# Antibody Fv design against ribosomal silencing factor RsfS

The target is ribosomal silencing factor RsfS from unclassified Acidobacteriota.

Target sequence: MRLPVPLDVAVRAALGRKAEDVVVLDLRKAADFADYFVLISGGNQRQLVAIADAVLDALRAEGRRPGHLAGYPRQEWILLDYGGFVVHVFTPRTRAFYDLERLWGGATRVEVAG

Starting Fv, numbered sequentially along each chain: VH: QVQLQESGPGLVKPSETLSLTCTVSGFSLEFQYLHWVRQAPGKGLEWLGVIYFIGSTSYNTPFTSRLTISVDTSKNQFSLKLSSVTAADTAVYYCARRKRNGLVHWGQGTLVTVSS VL: EIVLTQSPDFQSVTPKEKVTITCRASQSDEDYFHWYQQKPDQSPKLLIKHASTLLSGIPSRFSGSGSGTDFTLTINSLEAEDAATYYCQQLDYSSYTFGQGTKLEIK

This is the structural model for those sequences.
């Protein structure tokens, strides 16, 4: 399955910063909040910011900016909301606690190379 | 069905704290953008602020020192506190829920008058 | 700092006329630009999202267009029930800004 171009841009930017466990959830059948979630793990708070900055910069080069930004720069869960998709960057502990993949069990998981 | 309903005192004295509650039904407060918007009599809409589930808030610049928005998931409520009010804070106060970028669900609004 | 300026502030129109309301944004992306309708003594209602997408149940006489800094709401054949105040809104980095409003009155 091919990702929409802006999601692919975000994923590549995150992987370029050694992001781990990158997962895309297709929510179009499961929720009305957004069409996609991009879930990304980083090892520590500094890496979360580095990943988030890389995503912000790469999407800005594509003419996109987030409508909403949360958790930046001090939290262990950073949210970048681009309207149709939401990028979540968190530590593995915070990611496991909220378990968005299980919460949205009706979502289709999109396999991501990396 | 999705519903939002504002509640709180209709009259607040100058220099005191305006406190309102929005009670929600028909959706879980998780992963919601929950807003307060006000409208002074005869005037336009003024965005006050938003809270997202993870505790993140963003406030309109003039209100950053006076405004607190909070959530109580156990009661399906979110709240507004606006400190040090003056007559200029007299308005109808709305709570609203954002879905994908737009404020789709609105409460009916509650008039708060600031007067001695 | 985002500033949205609507034009006109007020317009008195006859039913069946075409009405155009403009909103100038200091910076905007059409995905973050919305129009709201507020009838007297009612809560605001989201009318158009993403600059041009009508919400379900909104009559086809309403349309939105524009990009960059200039956006337009058009009512192609005005009806009496369209008497309301219309607001534009823009989102930018967690800031949600409304325009000052355009009040339409119908003769």
């Amino acid at each position: 399955m091919r990702l929409p171009v802006p999601l692919d841009v975000a994923v590549r930017a995150a992987l370029g910063r050694k992001a781990e466990d990158v997962v895309v959830l297709d929510l179009r059948k499961a929720a009305d909040f957004a069409d996609y979630f991009v879930l990304i793990s980083g090892g520590n708070q500094r890496q979360l910011v580095a990943i988030a900055d890389a995503v912000l910069d790469a999407l800005r080069a594509e003419g996109r900016r987030p409508g909403h930004l949360a958790g930046y720069p001090r939290q262990e869960w950073i949210l970048l909301d681009y309207g149709g998709f939401v990028v979540h960057v968190f530590t593995p502990r915070t990611r496991a606690f909220y378990d968005l993949e299980r919460l949205w069990g009706g979502a289709t998981r999109v396999e991501v190379a990396g | 069905q999705v519903q939002l309903q504002e509640s709180g005192p209709g009259l607040v004295k100058p220099s005191e704290t305006l406190s309102l509650t929005c009670t929600v039904s028909g959706f879980s407060l998780e992963f919601q953008y929950l807003h307060w918007v006000r409208q002074a009599p005869g005037k336009g809409l003024e965005w006050l602020g938003v809270i997202y589930f993870i505790g993140s808030t963003s406030y309109n610049t003039p209100f950053t020192s006076r405004l607190t928005i909070s959530v109580d998931t156990s009661k399906n409520q979110f709240s507004l506190k606006l400190s040090s009010v003056t007559a200029a804070d007299t308005a109808v106060y709305y709570c609203a829920r954002r879905k994908r970028n737009g404020l789709v669900h609105w409460g009916q609004g509650t008039l708060v008058t600031v007067s001695s | 700092e985002i500033v949205l300026t609507q034009s006109p502030d007020f317009q008195s129109v006859t039913p069946k006329e075409k009405v155009t309301i403009t909103c100038r944004a200091s910076q905007s992306d059409e995905d973050y630009f919305h129009w709201y309708q507020q009838k007297p003594d009612q809560s605001p209602k989201l009318l158009i999202k993403h600059a041009s997408t009508l919400l379900s149940g909104i009559p086809s006489r309403f349309s939105g267009s524009g990009s960059g800094t200039d956006f337009t709401l058009t009512i192609n054949s005005l009806e009496a029930e369209d008497a309301a105040t219309y607001y534009c809104q823009q989102l930018d980095y967690s800031s949600y800004t409304f325009g000052q409003g355009t009040k339409l009155e119908i003769k």

All structures and binding effects described here are computed predictions, not measurements.

## Light-chain loops and heavy-chain CDR-H3

The first mutant changes light-chain Y to E at position 93 and ranks level with the starting design. Both residues let the CDR-L3 backbone hydrogen-bond to target P66 and G67, while packing moves from target R65 to L69. The ring therefore seems dispensable. The starting design remains the template, the best design so far on which each mutant is built.

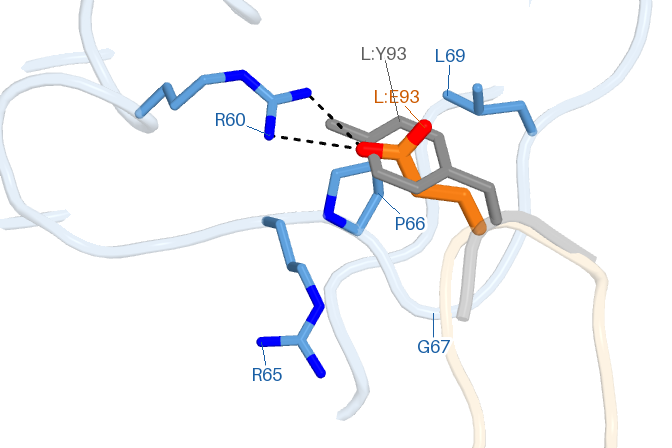
Light-chain Y to E at position 93, with the old side chain gray, the new one orange and target residues including R65, P66, G67 and L69 blue. In every panel, a dashed line is a polar contact in that particular model; the text follows the consensus of the predictions, so the two can differ.

Heavy-chain L to F at position 103 scores above the template and replaces it. Neither side chain at this CDR-H3 position has a lasting contact with RsfS. Elsewhere, light-chain Y96 gains packing against target H68 and heavy-chain F31 leaves target W77. The benefit may be indirect; the contacts do not explain it.

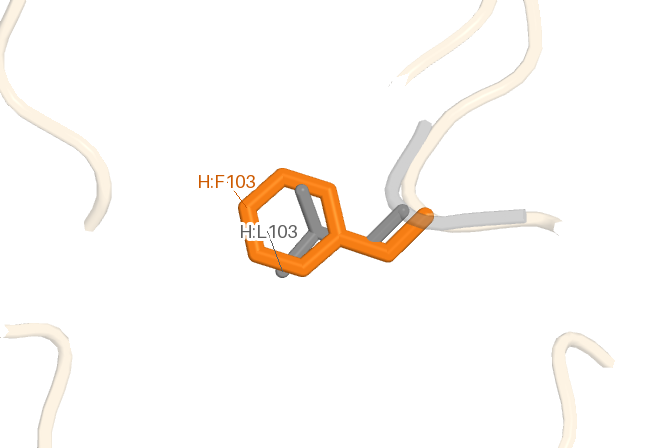
Heavy-chain L to F at position 103, with no target residue near enough to draw.

The next mutant combines light-chain Q to K at position 27, D to S at position 31 and S to M at position 94. It ranks far lower and is discarded. Light-chain positions 27 and 31 have little or no contact, but S94 hydrogen-bonds to the backbone of target G67 and L69. Methionine merely rests against L69, probably a poor exchange beside exposed polar backbone.

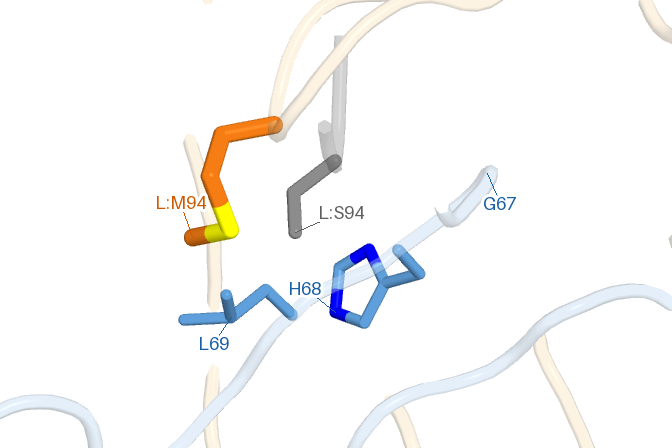
Light-chain S to M at position 94, beside target G67, H68 and L69.

## CDR-H2 and the target's sheet

A mutant with heavy-chain F to T at position 53 and R to M at position 97, plus light-chain Y to Q at position 32 and S to Q at position 94, scores below the template. The small threonine loses the ring's contacts with target F33, W77, L79 and H88, and light-chain Q32 loses the hold on target R65 to G67. Light-chain Q94 keeps the backbone bonds and heavy-chain position 97 has no steady contact, so the missing aromatic rings are the likelier cause.

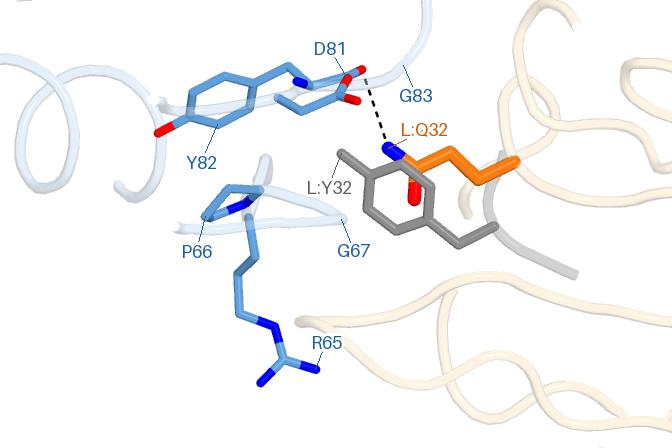
Light-chain Y to Q at position 32, near target R65, P66, G67, Y82 and G83.

With heavy-chain I to G at position 54 and K to L at position 99, and light-chain Y to P at position 93, the Fv is predicted to bind worse. Glycine gives up packing against target W77, and leucine cannot keep the salt bridge to target D32. Proline makes a backbone bond with target L69. The whole pose shifts, so no single mutation can be blamed.

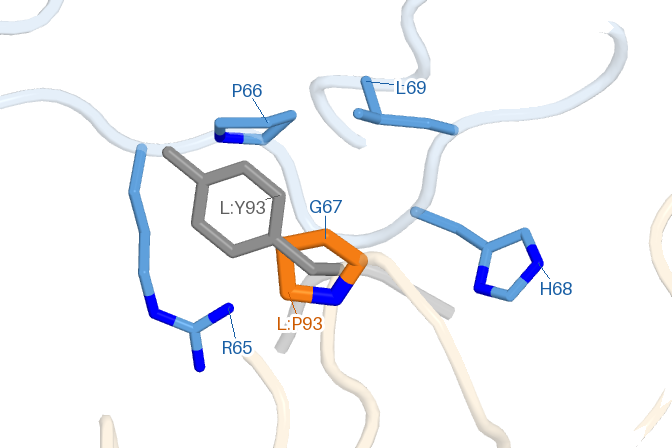
Light-chain Y to P at position 93, along target R65 to L69.

Heavy-chain Y to Q at position 52 and R to N at position 98, together with light-chain D to E at position 92 and S to V at position 94, score far below the template. Heavy-chain Q52 only grazes target H68 and A70, where the ring had rested, and heavy-chain N98 loses the salt bridge to target D81. The light-chain mutations remove a salt bridge to target R65 and bonds to target G67 and L69. Any of these losses could contribute.

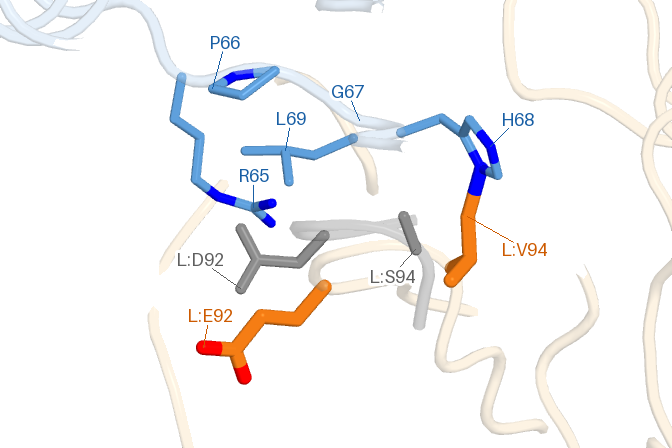
Light-chain S to V at position 94 and D to E at position 92, along target R65 to L69.

Changing heavy-chain S to L at position 56 gives a mutant that ranks higher and becomes the template. Serine makes no steady contact, whereas leucine reaches target A70, W77 and L79. Covering this hydrophobic face of the sheet plausibly explains the gain. Heavy-chain F53 also picks up target F37 and W104, although heavy-chain Y33 loses its hydrogen bond to target D81.

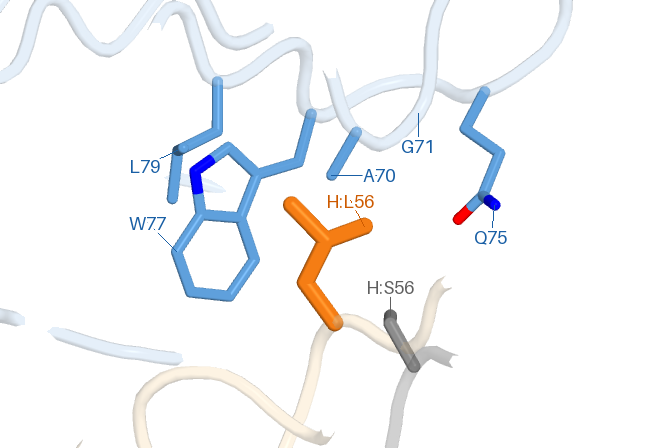
Heavy-chain S to L at position 56, facing target A70, W77 and L79.

Next come heavy-chain F to Y at position 53 and I to K at position 54, with light-chain L to N at position 91 and Y to P at position 93. This mutant is predicted to bind better, and all four mutations are carried forward. Heavy-chain Y53 keeps target W77 and turns toward the helical Y98, L100 and L103, while heavy-chain F31 takes over target F37 and H88. Heavy-chain K54 has no steady contact. Light-chain N91 stays against target G67, and the light-chain P93 backbone bonds to target H68 and L69. No mutation can claim the credit alone, and the same proline appears in an earlier, lower-ranking mutant.

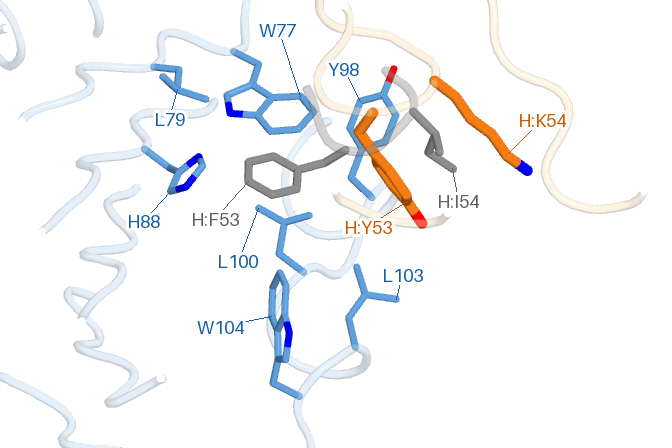
Heavy-chain F to Y at position 53 and I to K at position 54, with target W77, H88, Y98, L100 and L103.

Heavy-chain G to M at position 55 ranks far lower and is dropped. Glycine only brushes target Q75 and Y98, whereas methionine lies against W77 and Y98. However, heavy-chain F31 loses target W77 and H88. The added bulk may displace neighbours, or the loop may need glycine's backbone freedom.

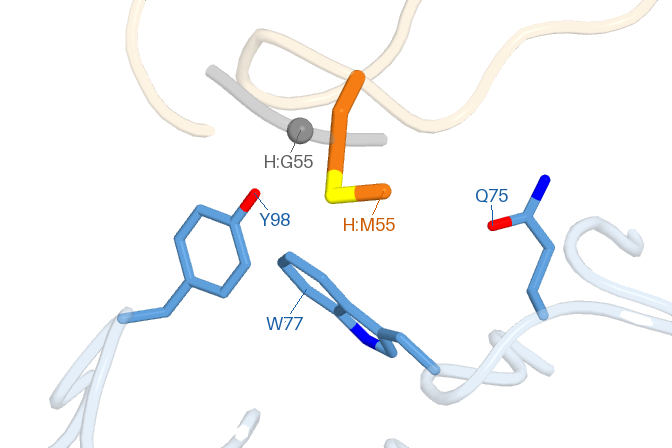
Heavy-chain G to M at position 55, near target Q75, W77 and Y98.

The mutant carrying heavy-chain Y to W at position 53 and R to L at position 100, with light-chain Y to P at position 96, scores far below the template. It cannot be placed reliably on RsfS, so its contacts are unknown. At risk are the fit of heavy-chain Y53, the arginine's salt bridge to target D35 and the packing of light-chain Y96 against target H68.

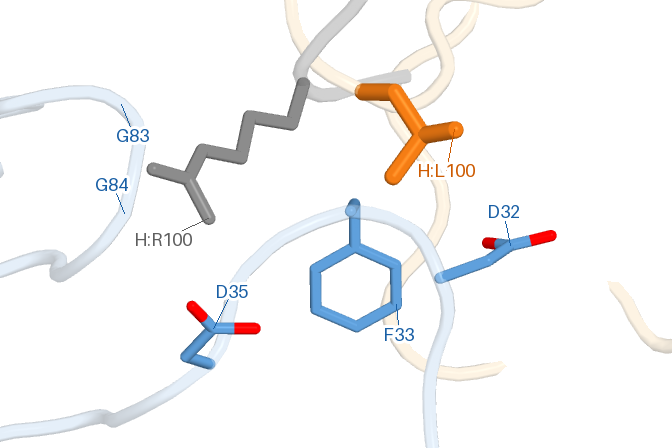
Heavy-chain R to L at position 100, laid onto the template's pose near target D32, F33, D35, G83 and G84.

## CDR-H1 and the surface around target F33

Heavy-chain Q to N at position 32 and Y to I at position 33, with light-chain L to V at position 55, leave the ranking about the same, so the template stays. Isoleucine meets target F33 as tyrosine does, suggesting that this contact needs no ring. Heavy-chain position 32 remains marginal, and light-chain position 55 still has no steady contact.

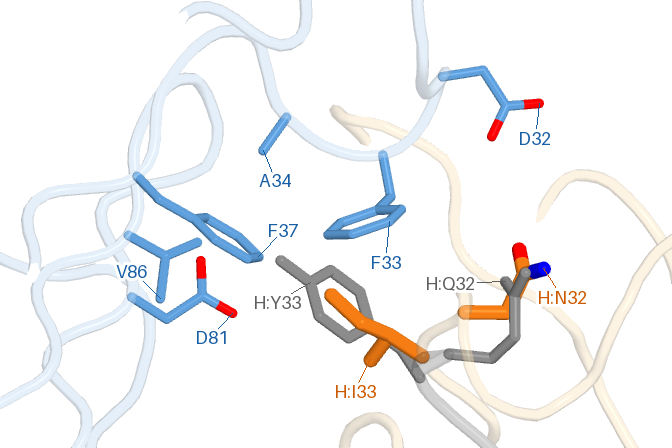
Heavy-chain Y to I at position 33 and Q to N at position 32, near target D32, F33 and D81.

A mutant with heavy-chain L to V at position 29, F to K at position 31 and Y to I at position 33 scores above the template and takes its place. Heavy-chain K31 trades phenylalanine's broad aromatic contacts for target L103 and W104. Heavy-chain I33 keeps target F33, and V29 makes no steady contact. Heavy-chain Y53 now reaches target F33, and heavy-chain Y52 hydrogen-bonds to target D81. Slimming CDR-H1 may let CDR-H2 settle in, though the D81 bond also appears in the previous mutant without a gain.

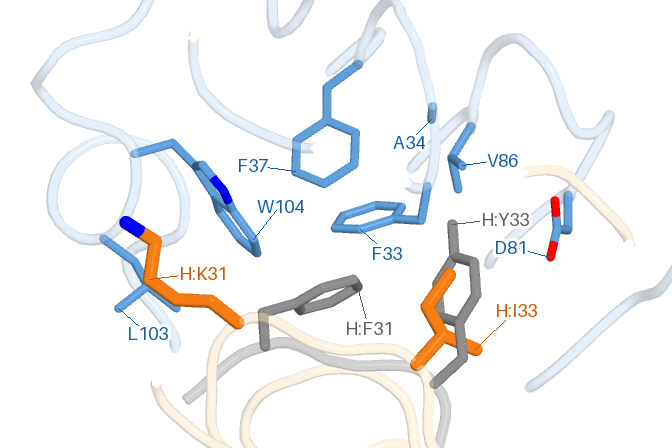
Heavy-chain F to K at position 31 and Y to I at position 33, with target F33, F37, D81, L103 and W104.

Combining heavy-chain E to A at position 30 and I to Y at position 33 with light-chain Y to F at position 32 gives a mutant that ranks lower. Alanine largely loses target L103, and phenylalanine lacks the hydroxyl for bonding to the backbone of target R65 and G67. The restored tyrosine still meets target F33, but heavy-chain Y52 and Y53 lose hydrogen bonds to target D81 and H88, perhaps through crowding.

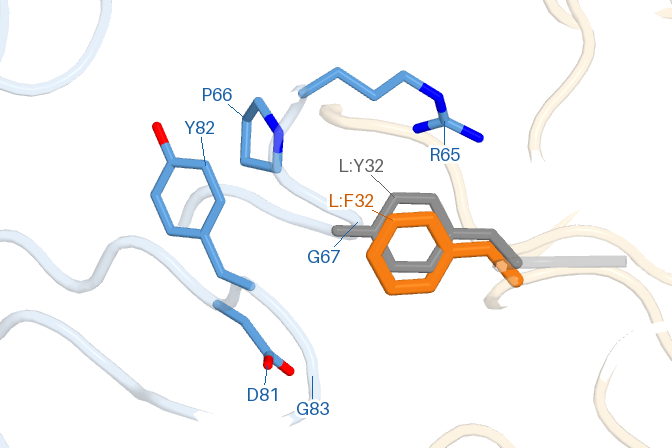
Light-chain Y to F at position 32, beside target R65, P66, G67 and Y82.

## The target's acidic patch and the surrounding contacts

With heavy-chain V to Y at position 50, R to V at position 98 and R to L at position 100, the Fv is predicted to bind far worse. Tyrosine gains a hydrogen bond to target H68, and leucine lies against target F33 and G83. The salt bridges to target D81 and D35 disappear, however, as does the bond from heavy-chain Y52 to D81. Depriving these carboxylates of partners probably outweighs the new packing.

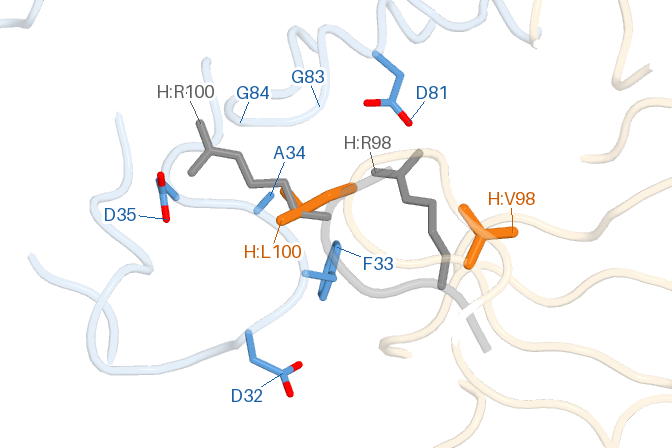
Heavy-chain R to L at position 100 and R to V at position 98, near target F33, D35, D81 and G83.

Heavy-chain E to S at position 30, L to K at position 56 and R to K at position 100, plus light-chain D to T at position 92, score level with the template and are not kept. Serine loosens the contact with target L103. Heavy-chain K56 still covers target A70 and W77, presumably with its hydrocarbon stem, and adds hydrogen bonds to target Q75 and W77. Heavy-chain K100 preserves the salt bridge to target D35, and light-chain T92 keeps the backbone bonds.

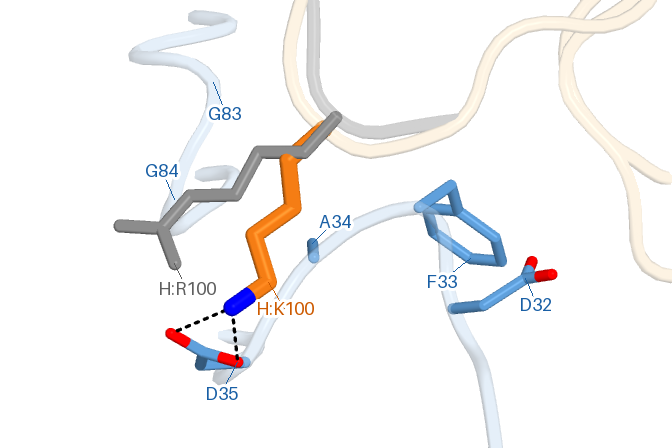
Heavy-chain R to K at position 100, beside target D32, F33 and D35.

The mutant with heavy-chain I to L at position 33 and K to V at position 54, and light-chain P to A at position 93, ranks about the same, leaving the template unchanged. Leucine retains target F33. Valine still touches target Y98 but loses the hydrogen bond to it and the contact with target L103. Alanine reproduces proline's bonds to target H68 and L69, as expected for contacts made by the backbone.

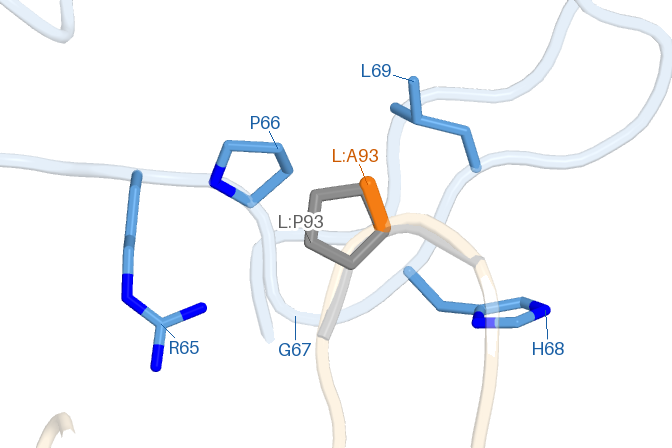
Light-chain P to A at position 93, along target R65 to L69.

Heavy-chain L to I at position 56 and R to G at position 100, with light-chain Y to F at position 32 and D to P at position 92, are predicted to leave binding about the same and are not adopted. Isoleucine covers the same patch as leucine. Glycine loses the salt bridge to target D35 but bonds to the backbone of target D32. The light-chain mutations lose hydrogen bonds to target R65, G67 and H68. These interactions may be dispensable, or offset by new contacts from heavy-chain Y52 and R98.

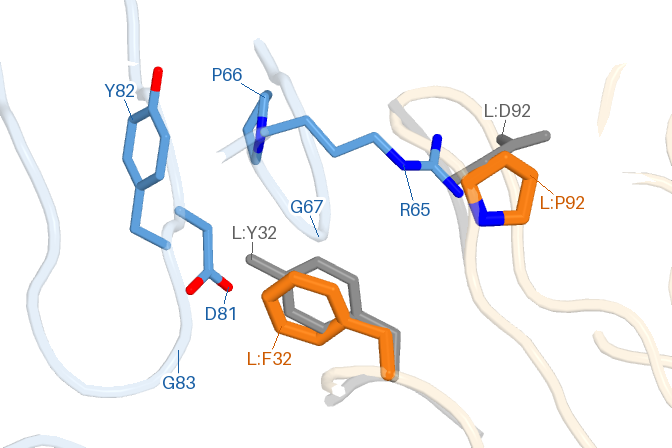
Light-chain Y to F at position 32 and D to P at position 92, near target R65, P66, G67 and Y82.

## The whole interface

The best design is the template established by the heavy-chain mutations at positions 29, 31 and 33. It carries heavy-chain V29, K31, I33, Y53, K54, L56 and F103, with light-chain N91 and P93. It ranks far higher than the starting design, and its interface is predicted with confidence.

Its sequence: VH: QVQLQESGPGLVKPSETLSLTCTVSGFSVEKQILHWVRQAPGKGLEWLGVIYYKGLTSYNTPFTSRLTISVDTSKNQFSLKLSSVTAADTAVYYCARRKRNGFVHWGQGTLVTVSS VL: EIVLTQSPDFQSVTPKEKVTITCRASQSDEDYFHWYQQKPDQSPKLLIKHASTLLSGIPSRFSGSGSGTDFTLTINSLEAEDAATYYCQQNDPSSYTFGQGTKLEIK

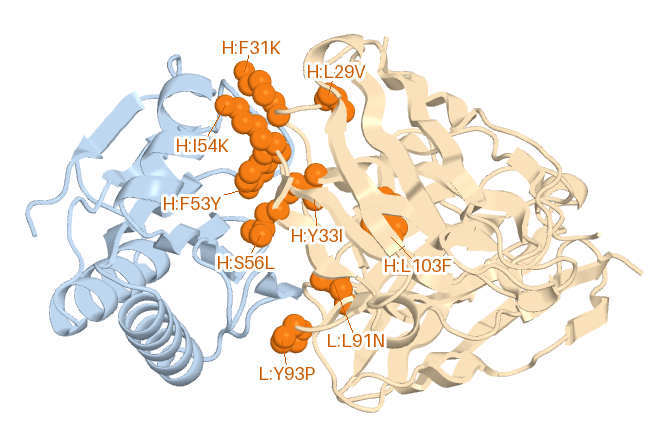
The whole final complex, with the target pale blue, the binder pale orange and side chains that differ from the start as orange spheres.

The predictions favor a CDR-H2 that covers the target's hydrophobic sheet. Heavy-chain Y52 and Y53 combine ring packing with hydrogen bonds to target D81 and H88. Heavy-chain position 56 wants enough hydrocarbon to reach target A70 and W77: leucine improves on serine, and isoleucine or lysine is tolerated in combination. Isoleucine or leucine suits heavy-chain position 33, and phenylalanine helps at heavy-chain position 103 for unclear reasons.

At the acidic patch, the predictions favor keeping heavy-chain R98 against target D81. Both mutants that replace it rank far lower, though neither isolates it; heavy-chain position 100 can accept lysine or glycine. Along target R65 to L69, they favor an aromatic ring at light-chain position 32 and a CDR-L3 that pairs with the target's backbone, with varied side chains allowed at light-chain positions 92 and 93.

They disfavor methionine in place of heavy-chain G55 and, less certainly, leucine at heavy-chain position 100 or hydrophobic replacements for light-chain S94.